Q: What surface does this antibody Fv cover on its target, a DUF370 domain-containing protein from Bacillota?

Target: MFLHVGDDVVVSLKDLILILDLRSAAHAEATRTFLRRCAAEGRVLSGSEANAKSVVVTRDGVHYSPISSLTLMRRANLLRQALPGQLVW

Starting design: VH: EVQLVESGGGLVQPGGSLRLSCAASGFTFSDYDAHWVRQAPGKGLEWVGWIEVFKRYTDYADSVKGRFTISADTSKNTAYLQMNSLRAEDTAVYYCAREDDDLDYWGQGTLVTVSS VL: DIQMTQSPSSLSASVGDRVTITCRASQDIRDFLAWYQQKPGKAPKLLIYSTSTLQSGVPSRFSGSGSGTDFTLTISSLQPEDFATYYCQQDYKLPWTFGQGTKVEIK

The two are predicted to dock like this:
Amino acid sequence: MFLHVGDDVVVSLKDLILILDLRSAAHAEATRTFLRRCAAEGRVLSGSEANAKSVVVTRDGVHYSPISSLTLMRRANLLRQALPGQLVW
Amino acid sequence: EVQLVESGGGLVQPGGSLRLSCAASGFTFSDYDAHWVRQAPGKGLEWVGWIEVFKRYTDYADSVKGRFTISADTSKNTAYLQMNSLRAEDTAVYYCAREDDDLDYWGQGTLVTVSS
Amino acid sequence: DIQMTQSPSSLSASVGDRVTITCRASQDIRDFLAWYQQKPGKAPKLLIYSTSTLQSGVPSRFSGSGSGTDFTLTISSLQPEDFATYYCQQDYKLPWTFGQGTKVEIK
Repeated sequence: MFLHVGDDVVVSLKDLILILDLRSAAHAEATRTFLRRCAAEGRVLSGSEANAKSVVVTRDGVHYSPISSLTLMRRANLLRQALPGQLVW
Repeated sequence: EVQLVESGGGLVQPGGSLRLSCAASGFTFSDYDAHWVRQAPGKGLEWVGWIEVFKRYTDYADSVKGRFTISADTSKNTAYLQMNSLRAEDTAVYYCAREDDDLDYWGQGTLVTVSS
Repeated sequence: DIQMTQSPSSLSASVGDRVTITCRASQDIRDFLAWYQQKPGKAPKLLIYSTSTLQSGVPSRFSGSGSGTDFTLTISSLQPEDFATYYCQQDYKLPWTFGQGTKVEIK
């Protein structure tokens, strides 16, 4: 199952760790420090910070996304509901 | 400027069909989800269904499931609502809306009247 | 389906009044709650998402609060342009559902 995170980029749900909201004024300095470390370590896998609304964190690194964190979370939850044999409301 | 424009509404007899269009501009259409929401005259808002444009995933309210189909044409930046087997209770203004967080931009609406 | 119930169905108020509208969900929706404003003959306009986050361009006199099943929209000082119908909406689970609306009228 793959989550569309903007443009032509998809992420496997198995690799998804969390989704960060970049537009919140309340986002912590820890988030900025984390993302600077990802950039320094070559773990920014796709996207541009300049237009990003969210960051998709995976096992291998991060994706900057133009899609809001709320929309991405909803998409991820719907994909889990679509899995064979899963009954979720 | 983000813009959504519905078209295709009109008068139709019960049992008939109608196709609504939602032309989008000012944003990357395939990045967003499109929703259809309707409002019967003098009544509240009712969610009809949605499409994740990139993957073509859809879902519908029970009241329209099996009769209505949502699709998208990314080459035209347009979402569609195909309405079949129309009933009097389907009479409403139909809005399309873009999802970014929630429904942040809406079209002006198009009126569908189902009457003998 | 998650049912959304607004209270009151209508109210009359004067310019400058503090207005409070409540919305109750039939089950826990965490903070997945939006508020919309609709004027006659117009499309709804998003005011607040995620319970308390103001949409861009929305005046600061609007605020939202709550969690779980009980939510509140507050207009701290009603202005002439705020006379409209207000809807809550849950985006926790499909199908998305709206409250029945609260009409705010001039006293």

A: It covers a helical stretch rich in arginine and leucine, plus nearby strands and loops bearing both charges. All structures and binding outcomes here are computed, not measured. Numbering runs sequentially along each chain, not by an antibody scheme. Binder residues carry VH or VL; the others are the target's.

Q: Does the Fv bind better with VH Glu52 to Arg and VL Asp91 to Gln?

A: No, it is predicted to bind far worse than the start, our reference. VH Glu52 forms a salt bridge with Arg75, which an arginine would probably repel, while VL Asp91 only grazes Leu70. The variant has no reliable pose.

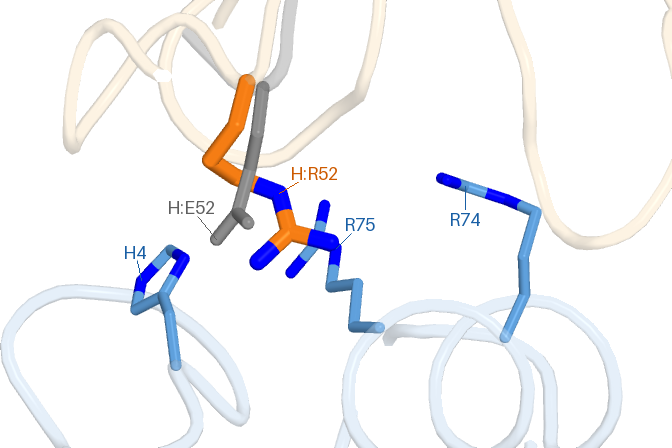
VH Glu52 to Arg, overlaid on the reference pose near Arg74 and Arg75, with the old side chain gray, the new orange and target residues blue. In every panel, a dashed line is a polar contact in that particular model; the description keeps to bonds found in a majority of the models.

Q: Would you expect VH Glu52 to Leu and VH Asp100 to Arg to destabilise the complex?

A: Yes, severe destabilisation is predicted. The two acids pair with Arg75 and Lys53 respectively. The new contacts are uncertain, but a positive charge beside Lys53 is plausibly unwelcome.

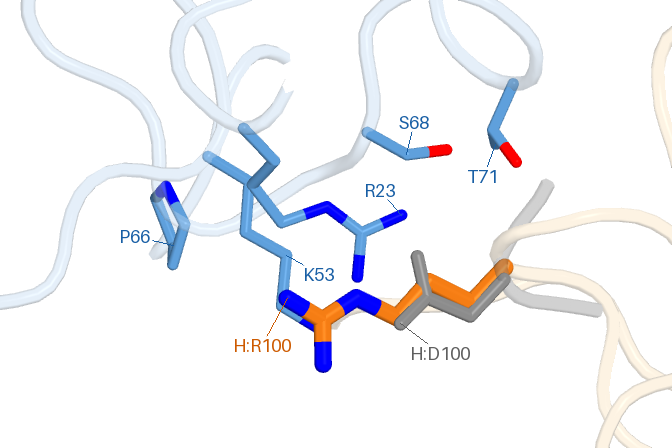
VH Asp100 to Arg, overlaid on the reference pose near Lys53 and Ser68.

Q: Do VH Trp50 to Leu and VH Asp101 to Glu improve affinity?

A: No, predicted affinity is poorer. The smaller leucine loses tryptophan's contact with Leu78, and VH Tyr57 leaves Leu79. Glutamate keeps the Arg23 salt bridge but drops the side-chain hydrogen bond to Ser68. Either substitution could be responsible.

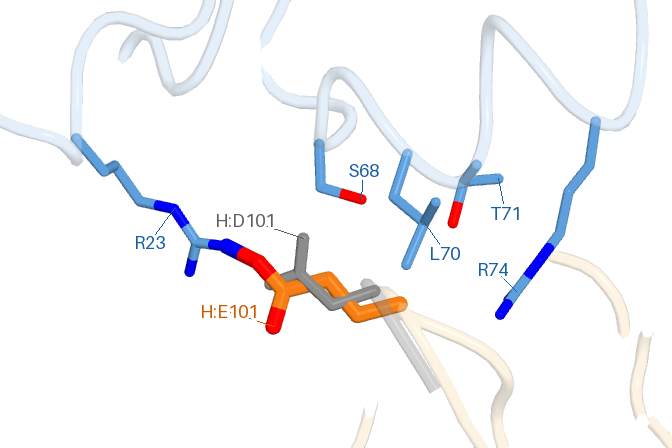
VH Asp101 to Glu near Arg23, Ser68 and Arg74.

Q: How does VH Glu52 to Tyr with VH Phe54 to Tyr rank?

A: Below the reference in predicted binding. Glutamate pairs with Arg75, and phenylalanine rests against His4 and Asp8. Two larger side chains may fit poorly here, though their placement is unresolved.

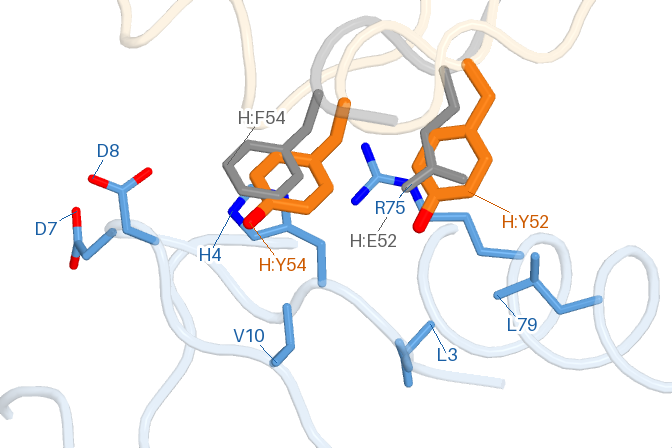
VH Glu52 to Tyr and VH Phe54 to Tyr near His4, Asp8 and Arg75.

Q: Is binding better with VH Phe54 to Thr and VH Asp100 to Asn?

A: No, it is modelled as far worse. This step removes the ring against His4 and the charge facing Lys53. Both losses may matter, but no dependable structure shows what replaces them.

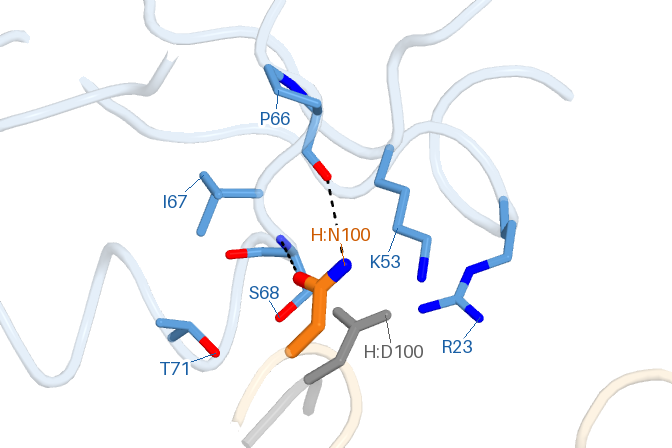
VH Asp100 to Asn near Lys53 and Ser68.

Q: Would VH Tyr32 to Phe and VH Tyr57 to Arg destabilise the complex?

A: No, it is predicted to be much more stable, and this becomes the reference. Without its hydroxyl, VH residue 32 trades a hydrogen bond to Lys53 for nonpolar packing against Ile67. VH Arg57 only brushes Leu78 and Leu79, where tyrosine lay against Leu79. Meanwhile VH Asp100 gains hydrogen bonds to Thr71 and the Ser68 backbone, so better seating of its loop may contribute.

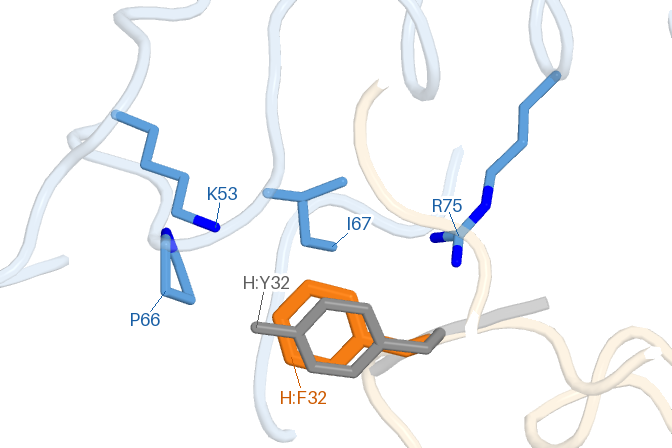
VH Tyr32 to Phe near Lys53 and Ile67.

Q: Do VH Thr28 to Asp and VH Asp104 to Trp give better affinity?

A: No, computed affinity is far poorer. VH Thr28 skims Asp7, and VH Asp104 makes no lasting target contact. An acid near Asp7 might be repelled, or tryptophan might distort CDR-H3, but the pose is too uncertain to tell.

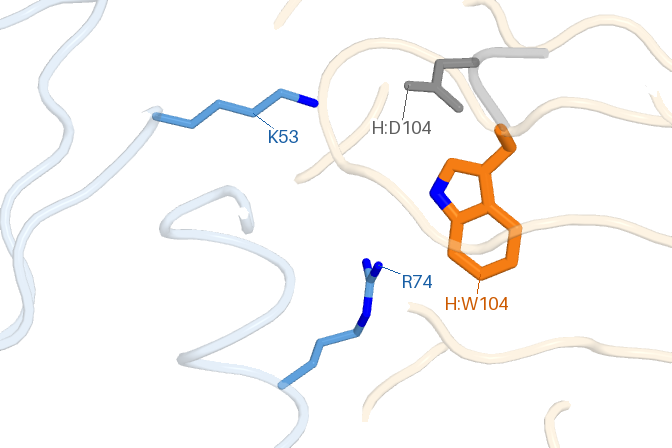
VH Asp104 to Trp, shown with Lys53 and Arg74.

Q: Where does VH Asp31 to Tyr with VL Asp91 to Phe rank?

A: Far below the reference, by prediction. Tyrosine adds contacts with Asp7 and Pro66. Phenylalanine lies against Leu70 and Arg74 but loses the Arg74 salt bridge that VL Asp91 makes in this reference. VL Phe32 also leaves Leu70, and VH Asp101 loses its backbone bond to Arg74, suggesting that the new bulk displaces neighbours.

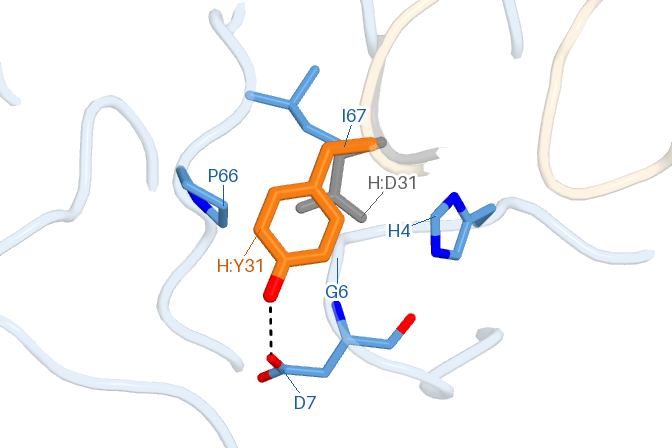
VH Asp31 to Tyr near Asp7, Pro66 and Ile67.

Q: Does it bind better with VH Thr28 to Asn and VH Phe54 to Tyr?

A: No, predicted binding is far worse. Asparagine loses a marginal Asp7 contact, and the ring keeps His4 but exchanges Val10 for Asp8. The hydroxyl may suit this spot poorly, though such small shifts hardly explain so large a drop.

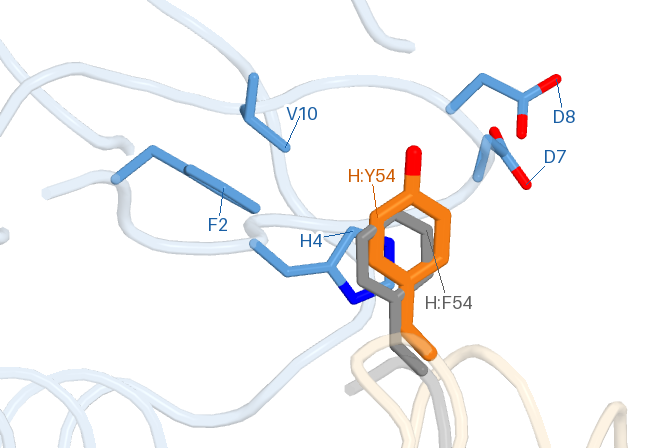
VH Phe54 to Tyr near His4, Asp8 and Val10.

Q: Should VH Asp100 to Leu and VH Asp102 to Glu destabilise the complex?

A: Yes, greatly, according to the prediction. VH Asp100 bonds to Lys53, Ser68 and Thr71, which leucine's side chain cannot do. VH Asp102 pairs with Arg74, and glutamate keeps that charge but lengthens the reach. No trustworthy pose emerges.

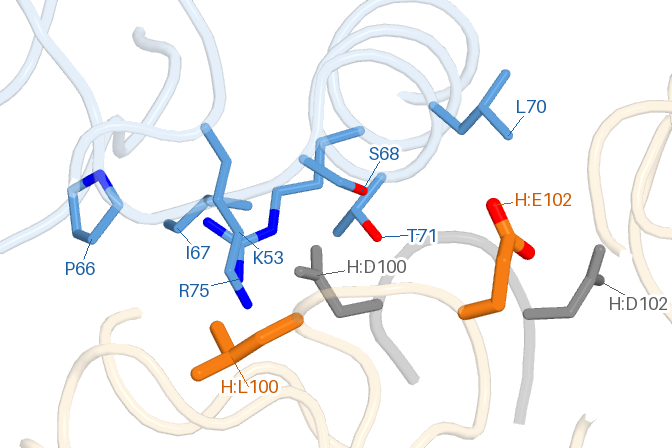
VH Asp100 to Leu and VH Asp102 to Glu, shown with Lys53, Ser68 and Thr71.

Q: Is affinity higher with VH Trp50 to Leu and VH Asp100 to Gln?

A: No, it is expected to be far lower. The ring covering Leu78 and the charge pairing with Lys53 disappear together. That plausibly weakens two separate anchors, although the resulting arrangement is unclear.

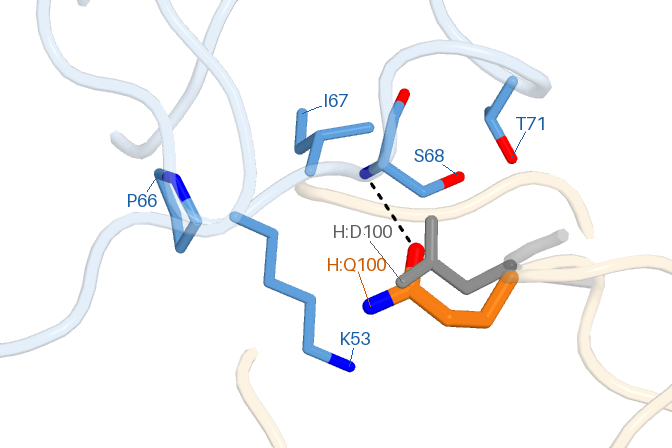
VH Asp100 to Gln near Lys53, Ser68 and Thr71.

Q: How does VH Asp100 to Gln rank when paired with VL Phe32 to Val?

A: Below the reference in modelled binding. Glutamine still reaches Lys53 and the Ser68 backbone but loses the salt bridge and the bonds to the Ser68 and Thr71 hydroxyls. Valine scarcely reaches Leu70, which phenylalanine covers. New contacts elsewhere, with Arg74 and Trp89, apparently do not compensate.

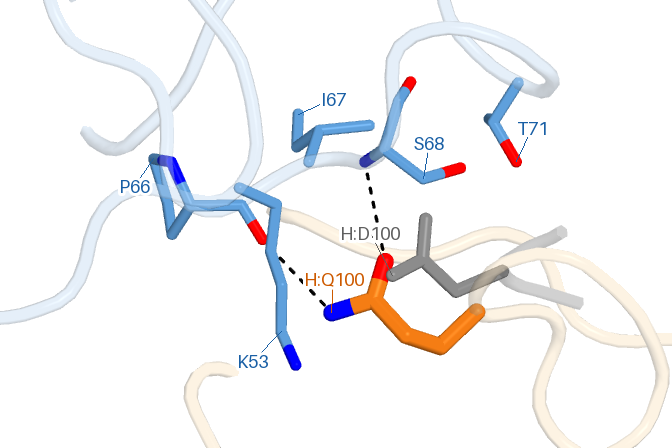
VH Asp100 to Gln beside Lys53, Ile67 and Ser68.

Q: Does binding improve with VH Phe54 to Leu and VL Tyr49 to His?

A: No, it is predicted to be far worse. Leucine keeps His4 but loses Val10, and histidine loses tyrosine's faint touch on Arg23. A phenyl ring may span the strand surface better, but this step cannot separate the two effects.

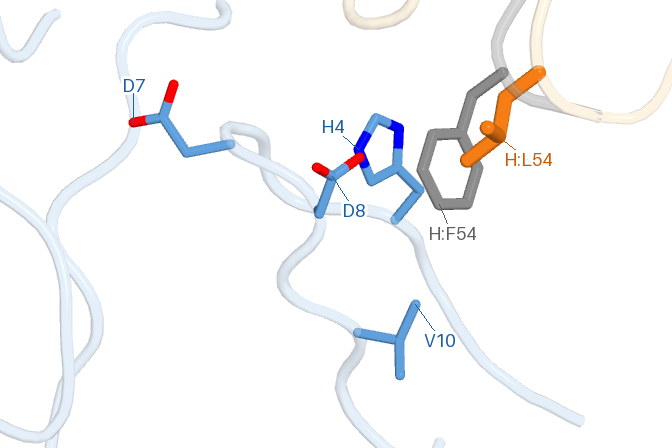
VH Phe54 to Leu near His4 and Val10.

Q: Would you expect VL Asp31 to Ile and VL Asp91 to Gly to destabilise the complex?

A: No, stabilisation is predicted, and both substitutions enter the reference. VL residue 31 has no persistent target contact before or after. Glycine replaces the Arg74 salt bridge with a backbone hydrogen bond. Arg74 already has acidic partners in VH, so extra room may serve it better than another charge.

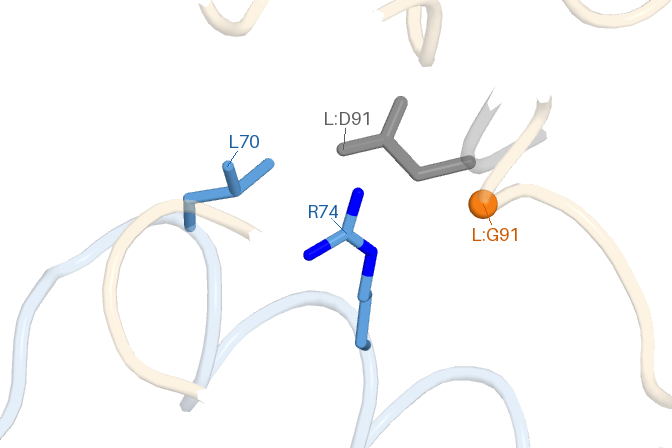
VL Asp91 to Gly near Leu70 and Arg74.

Q: Do VL Phe32 to Tyr and VL Lys93 to Tyr raise affinity?

A: No, computed affinity is about equal, so the reference stays. VL Tyr32 keeps Leu70 and adds a hydrogen bond to Asn77, while VL residue 93 engages the target in neither form. The new bond may merely repay the cost of removing water from the hydroxyl.

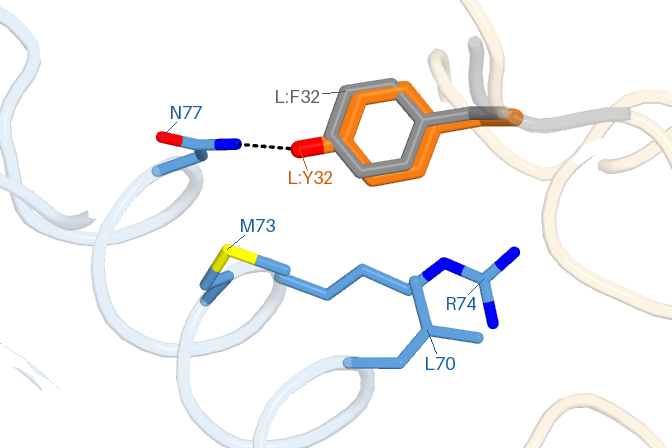
VL Phe32 to Tyr near Leu70 and Asn77.

Q: How should VH Ser30 to Lys with VH Glu52 to Gln be ranked?

A: Above the reference in predicted binding, so it takes over. Serine hardly meets His4, whereas lysine forms salt bridges with Asp7 and Asp8. Glutamine gives up the Arg75 salt bridge, but VH Asp33 still supplies one, and VL Tyr49 gains a hydrogen bond to Arg23. The new pairings plausibly outweigh the loss.

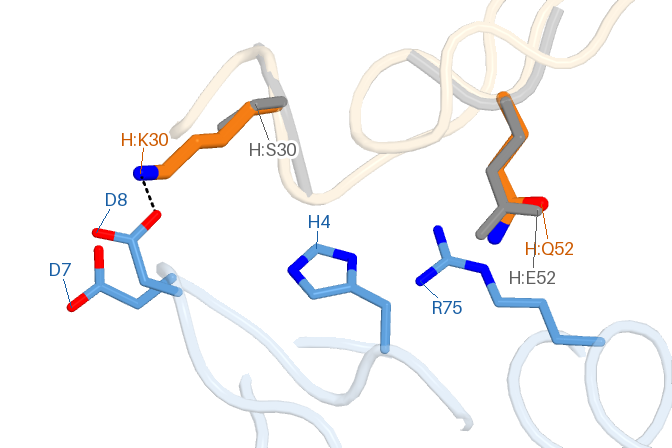
VH Ser30 to Lys and VH Glu52 to Gln near Asp7, Asp8 and Arg75.

Q: Which design is best overall?

A: That one, with a confidently modelled interface and far better predicted binding than the start. It carries VH Lys30, VH Phe32, VH Gln52, VH Arg57, VL Ile31 and VL Gly91.

Final design: VH: EVQLVESGGGLVQPGGSLRLSCAASGFTFKDFDAHWVRQAPGKGLEWVGWIQVFKRRTDYADSVKGRFTISADTSKNTAYLQMNSLRAEDTAVYYCAREDDDLDYWGQGTLVTVSS VL: DIQMTQSPSSLSASVGDRVTITCRASQDIRIFLAWYQQKPGKAPKLLIYSTSTLQSGVPSRFSGSGSGTDFTLTISSLQPEDFATYYCQQGYKLPWTFGQGTKVEIK

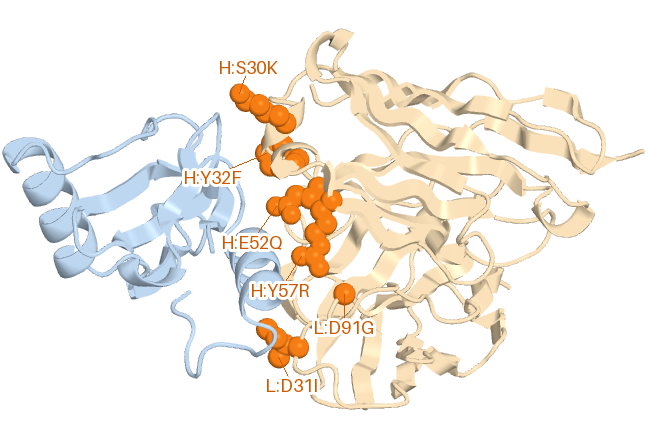
The final complex, with the target pale blue, the binder pale orange and side chains changed from the start as orange spheres.

Q: What does this target want from a binder?

A: The predictions favor an acidic CDR-H3: VH Asp100 for Lys53, Ser68 and Thr71, VH Asp101 for Arg23, and VH Glu99 and VH Asp102 for Arg74. Outside that loop, VH Asp33 pairs with Arg75, and a positive VH Lys30 meets Asp7 and Asp8.

They also favor aromatic packing, with VH Phe32 on Ile67, VH Trp50 on Leu78, VH Phe54 on His4 and Val10, VL Phe32 on Leu70 and VL Trp96 on Arg74. Glycine appears to suit VL position 91.

They disfavor replacing VH Asp100 or VH Phe54, shrinking VH Trp50, putting phenylalanine at VL position 91, or putting arginine, leucine or tyrosine at VH position 52, where glutamine is tolerated. Every step pairs two substitutions, so each single-position preference remains an inference.